The target is a phosphotyrosine protein phosphatase I domain-containing protein from a Cytophagaceae bacterium.

Target sequence: MKKNILIVCDNNTLYSKLAEAYFKKYAGHWKNIFSAGINIDSVLVSETLKVILAEDNLESTIDYTLKSVKEYNLNSFDYIIALTEQSFNDLKKELPEDRIILVNIETIRGQKMNSLESINDKIKLELFEFVKKGPIKRWLELN

Starting binder: MSEEEKESFEEELQRIKEEIRFQVILAGIYIFAGDVTEEEIQSFYDNLPESAQKKFVEILKEFLKQ

Every structure and outcome here is predicted, and none comes from a binding experiment.

## Candidate 1

Problem: What does R21F/L64V do to the starting binder?

Solution: It ranks lower. In helix 1, F21 still meets target Y22 but cannot make arginine's hydrogen bond to target Y26. In helix 3, the shorter V64 keeps target L140 while losing V131, K132 and K137. Either loss could be responsible.

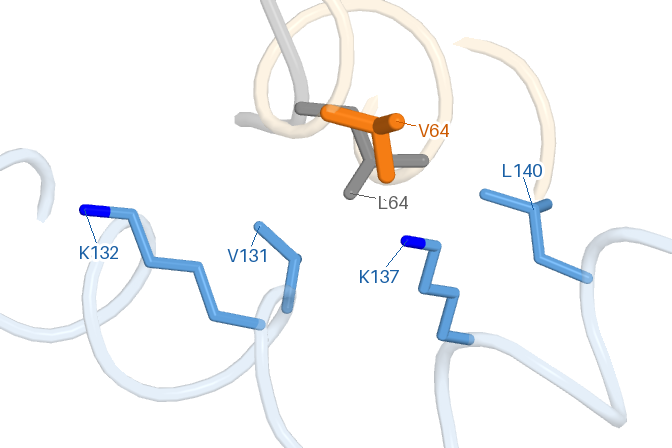
L64V near target V131, K132, K137 and L140, with the old side chain gray, the new one orange and target residues blue. Dashes in these pictures mark polar contacts in a single prediction; some don't hold up in repeat predictions, and the text doesn't count them.

## Candidate 2

Problem: How does R21H/E40F compare with the parent, still the starting binder?

Solution: Predicted affinity is about the same, so the parent stays. Histidine preserves the hydrogen bond to target Y26. In helix 2, F40 gives up a salt bridge to target K31 but lies against target A27, W30 and K31. Binder D35 now pairs with that lysine, perhaps compensating.

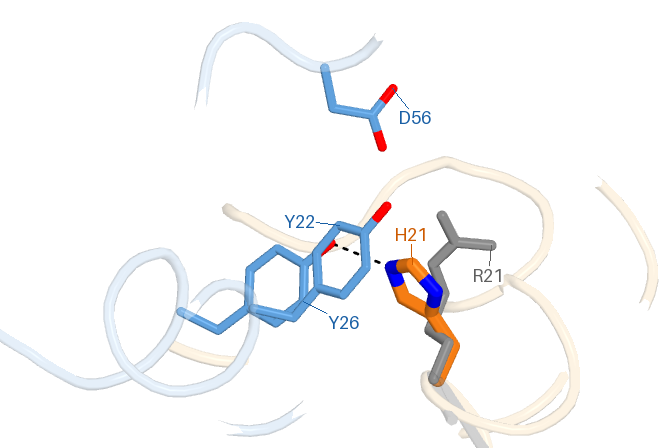
R21H with target Y22, Y26 and D56.

## Candidate 3

Problem: What happens with K54P in helix 3?

Solution: The modelled interface deteriorates sharply. Neither side chain has a lasting target contact, but proline lacks the backbone NH that a helix needs, so it probably distorts the binder.

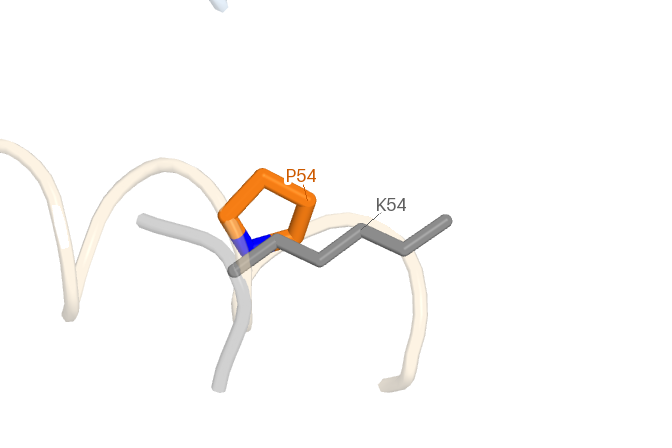
K54P, with no target residue near enough to show.

## Candidate 4

Problem: What is the effect of E40D/L60R?

Solution: It ranks far lower, and no reliable complex emerges. The parent's L60 sits against target I136, W139 and L140, a greasy patch that likely resists a charge. Shortening E40 may also strain its salt bridge to target K31.

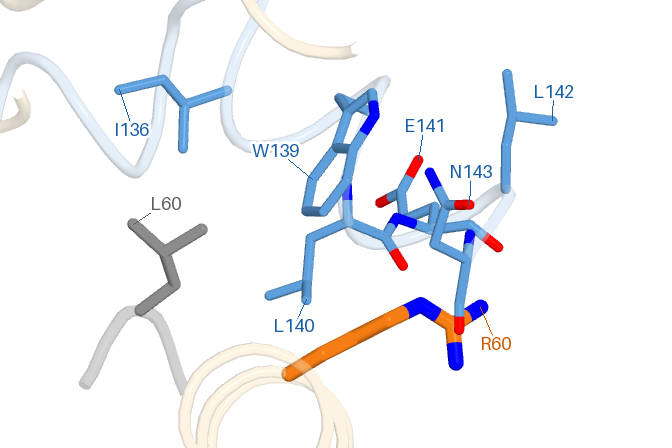
L60R laid onto the parent's pose, near target I136, W139 and L140.

## Candidate 5

Problem: How does L13N/F22R fare in helix 1?

Solution: It is a much poorer predicted binder, with no dependable placement. In the parent, L13 touches target I52, and F22 touches target I108 and M113. Both mutations put polar groups at hydrophobic contacts, and either could be costly.

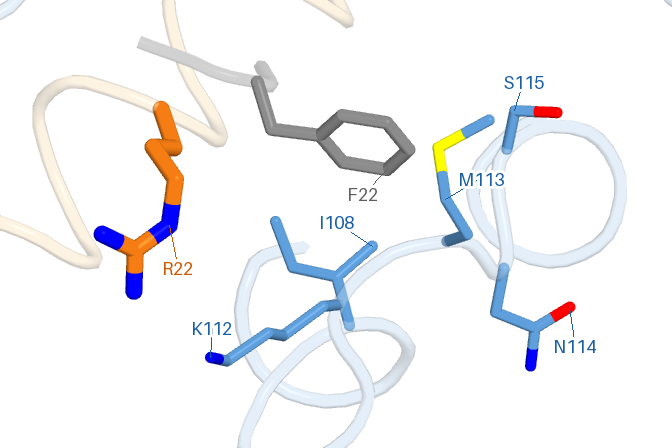
F22R laid onto the parent's pose, near target I108 and M113.

## Candidate 6

Problem: What about L48R, in the loop after helix 2?

Solution: Predicted affinity falls steeply, and the binding position becomes uncertain. The parent's L48 joins binder F44, N47 and P49 around target Y26. A long, charged arginine may disrupt that cluster.

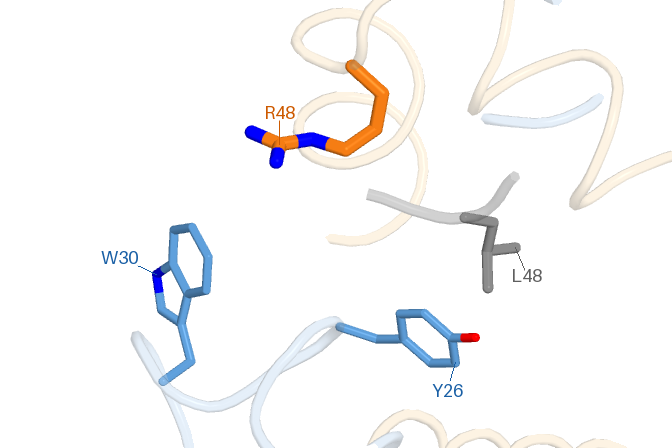
L48R laid onto the parent's pose, beside target Y26 and W30.

## Candidate 7

Problem: Where does Y30K, in helix 1, rank?

Solution: Far below the parent, without a trustworthy pose. The tyrosine rests against target I101, I123 and L127 and hydrogen-bonds to E126. Lysine might pair with that glutamate, but probably cannot replace the ring among those hydrophobic neighbours.

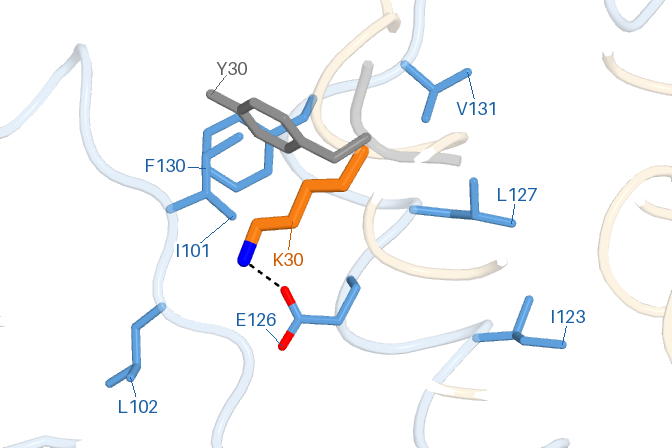
Y30K among target I101, I123, E126 and L127.

## Candidate 8

Problem: What follows from Q23T/V57D?

Solution: Predicted affinity decreases greatly, and no convincing complex forms. The parent's Q23, in helix 1, hydrogen-bonds to the backbone of target L83 and V103, a reach threonine probably lacks. In helix 3, V57D puts a charge where valine met target W139. Their effects cannot be separated.

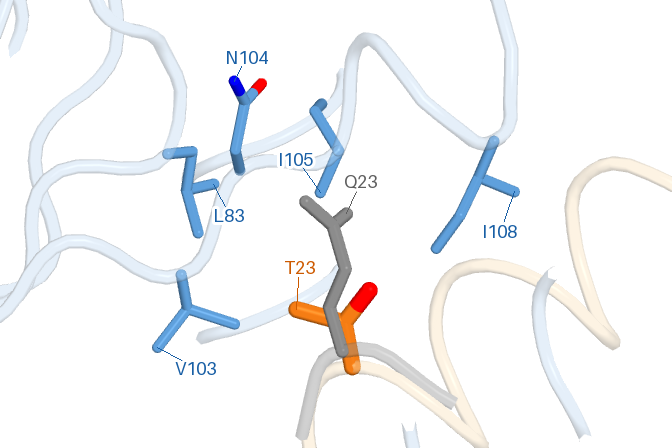
Q23T near target L83, V103 and I105.

## Candidate 9

Problem: How does the binder respond to I59N in helix 3?

Solution: It ranks much lower and cannot be placed reliably. I59 has no persistent target contact, so the interface offers no explanation. Isoleucine may support the binder's own fold better than polar asparagine does.

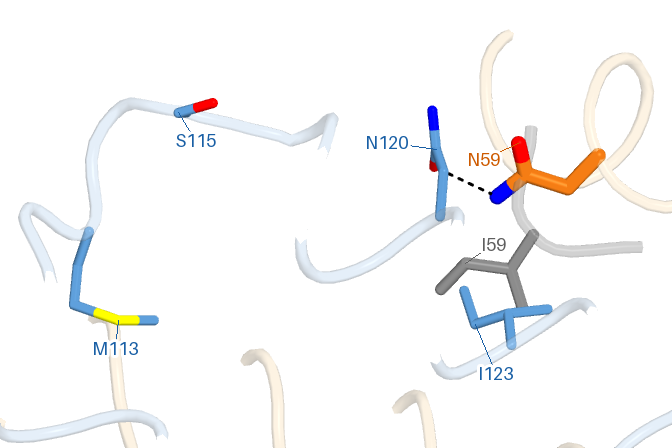
I59N with target M113, S115, N120 and I123.

## Candidate 10

Problem: What does L26E change in helix 1?

Solution: The modelled interface deteriorates badly. Leucine nestles against target V103 and I119, whereas glutamate only grazes them and K112. A carboxylate seems ill suited to this hydrophobic spot, even with a lysine nearby.

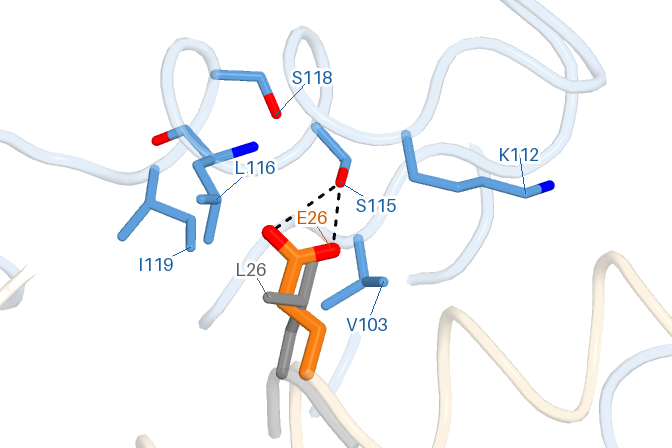
L26E near target V103, K112 and I119.

## Candidate 11

Problem: What does E40M do on its own?

Solution: Predicted affinity decreases. Methionine keeps contact with target W30 but loses the salt bridge to K31. Candidate 2 lost that bond without penalty, so the difference may be compensation: here there is neither phenylalanine's broader contact nor a replacement bridge from binder D35.

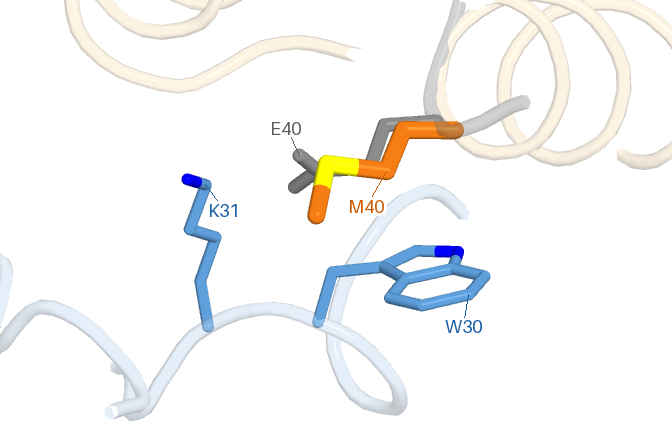
E40M beside target W30 and K31.

## Candidate 12

Problem: How does E19A/P49D compare?

Solution: It is a poorer predicted binder. In helix 1, E19 touches target I105 and forms a salt bridge with R109, while alanine only brushes I105 and I108. In the loop, D49 loses proline's contact with target Y26. Either reduction in contact could matter.

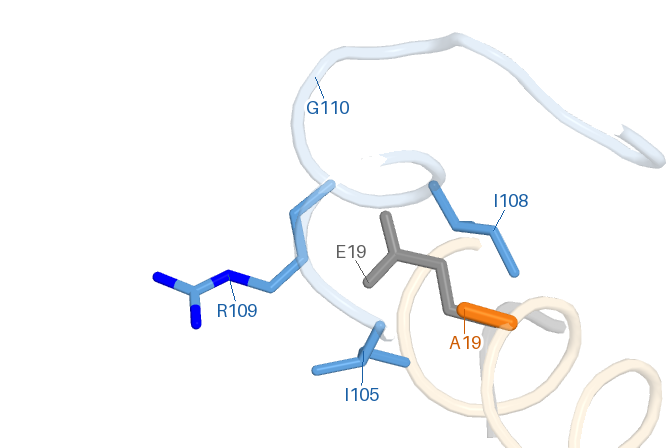
E19A near target I105, I108 and R109.

## Candidate 13

Problem: What comes of I20V in helix 1?

Solution: Predicted affinity rises, and this becomes the parent. Valine meets the same target residues as isoleucine: Y15, L18, A19 and Y22. The smaller side chain may fit more comfortably, though the contacts do not reveal why.

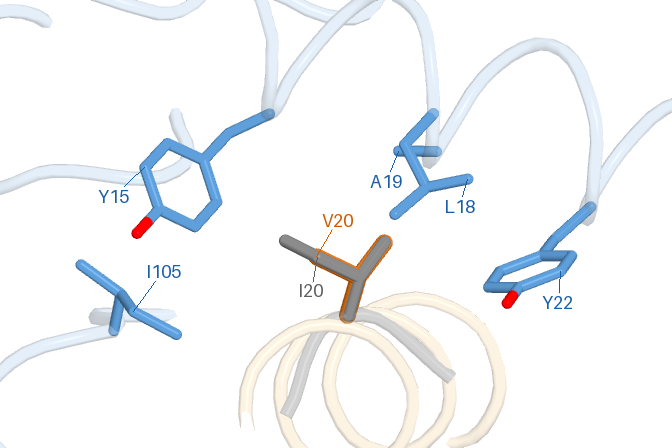
I20V among target Y15, L18, A19 and Y22.

## Candidate 14

Problem: What does L13A/D35L do to the I20V parent?

Solution: The candidate ranks far lower, with no credible pose. The parent's L13 reaches target T48 and I52, which alanine is probably too short to cover. D35, in the loop after helix 1, lies against target K3, and leucine removes its complementary charge. Both could contribute.

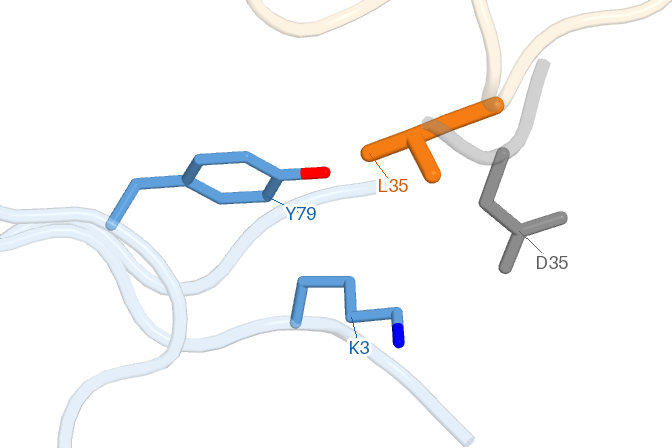
D35L laid onto the parent's pose, near target K3 and Y79.

## Candidate 15

Problem: How does K54P behave alongside I20V?

Solution: Predicted affinity again falls sharply. Position 54 still makes no lasting target contact, yet binder Q23 loses its hydrogen bonds to the backbone of target L83 and V103. A distorted helix 3 may shift the whole binder.

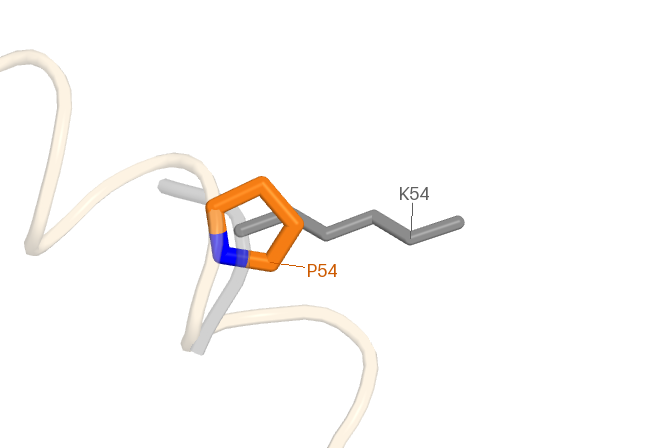
K54P in the I20V background, with no target residue within drawing range.

## Candidate 16

Problem: What is the result of G28A/K65S?

Solution: The modelled interface improves, and both mutations join I20V in the parent. Like glycine, A28 only skims target F23, and position 65 has no steady target contact before or after. Binder F22 gains contact with target S115. Alanine may stabilize helix 1, but neither mutation is tested alone.

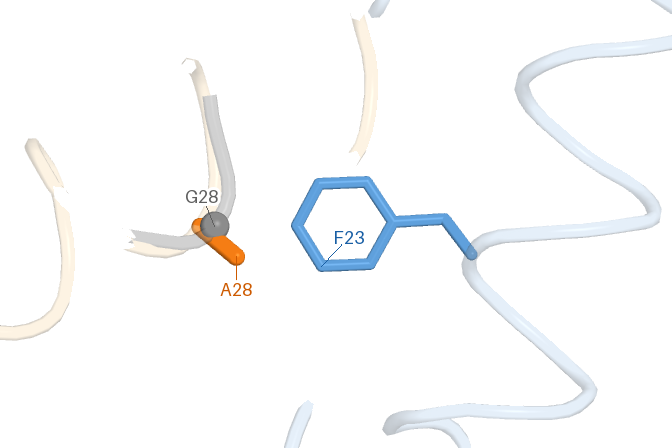
G28A beside target F23.

## Candidate 17

Problem: How does this parent respond to F22K?

Solution: Predicted affinity falls. The phenylalanine now lies against target I105, N114 and S115, whereas lysine just brushes M113. Together with candidate 5, this suggests that a flexible, positive side chain is a poor substitute for the ring.

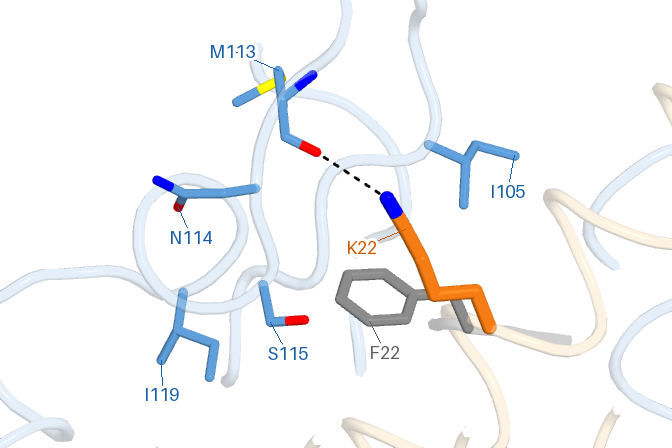
F22K near target I105, M113, N114 and S115.

## Candidate 18

Problem: What about V36I, in the loop after helix 1?

Solution: It ranks lower. Both side chains make only glancing contact with target P135, so the contacts leave the result unexplained.

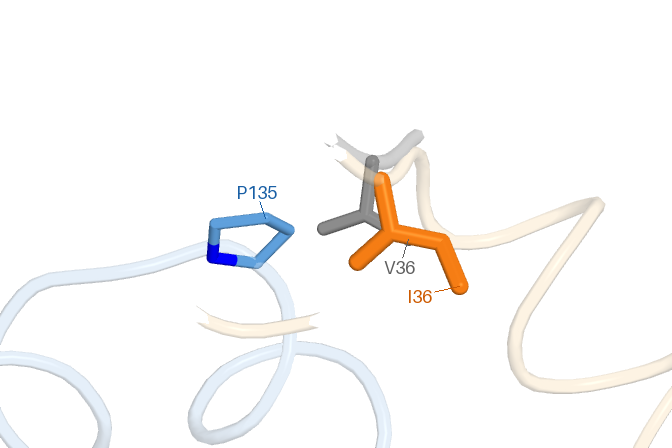
V36I beside target P135.

## Candidate 19

Problem: What does E19L do?

Solution: Predicted affinity holds roughly level, and the parent is kept. Here glutamate touches target I105 and forms a salt bridge with K112. Leucine loses the bridge but contacts target I105, I108 and R109, apparently an even trade.

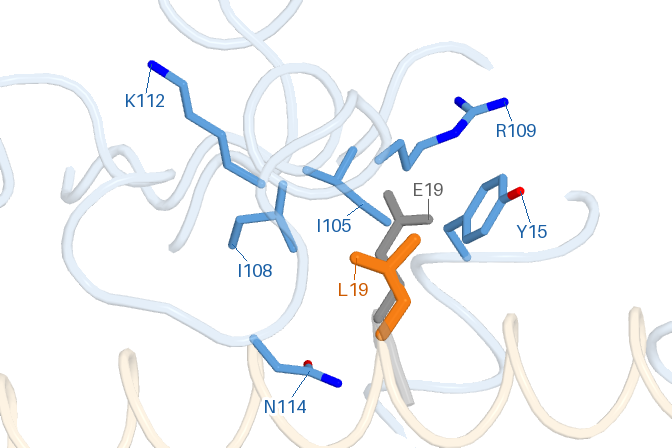
E19L near target I105, I108, R109 and K112.

## The final design

The best design is candidate 16, carrying I20V/G28A/K65S. It is a far better predicted binder than the start, with a confidently modelled interface.

Final binder: MSEEEKESFEEELQRIKEEVRFQVILAAIYIFAGDVTEEEIQSFYDNLPESAQKKFVEILKEFLSQ

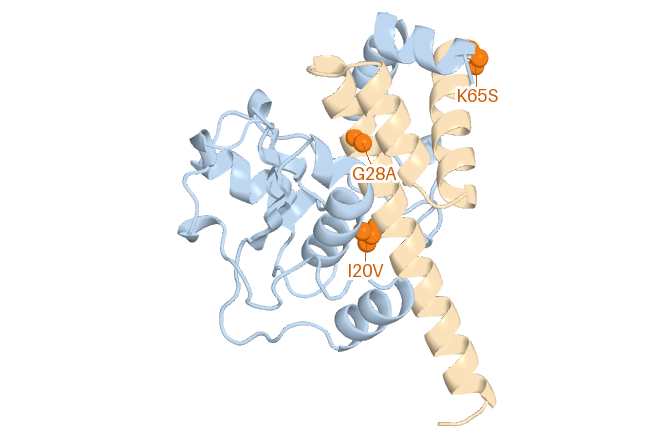
The final complex, with the target pale blue, the binder pale orange and the mutated side chains as orange spheres.

## What this target wants

The predictions favor a largely hydrophobic helix 1 face. Single mutations support binder F22 near target I105, L26 against target V103 and I119, and Y30 against target I101 and I123, with its hydroxyl reaching E126. The charged replacements tried at all three rank lower. Binder position 20 prefers valine to isoleucine, while position 19 accepts glutamate or leucine.

Elsewhere, the models favor binder L48 against target Y26, and E40 beside target W30 and K31 unless its salt bridge is compensated. Paired mutations give less certain support for hydrophobic binder residues at 13, 57, 60 and 64, hydrogen bonding from 21 and 23, aspartate at 35, and the A28/S65 combination.

The predictions also argue against proline at binder position 54, asparagine at 59 and isoleucine at 36, even though these positions have little or no direct contact with the target.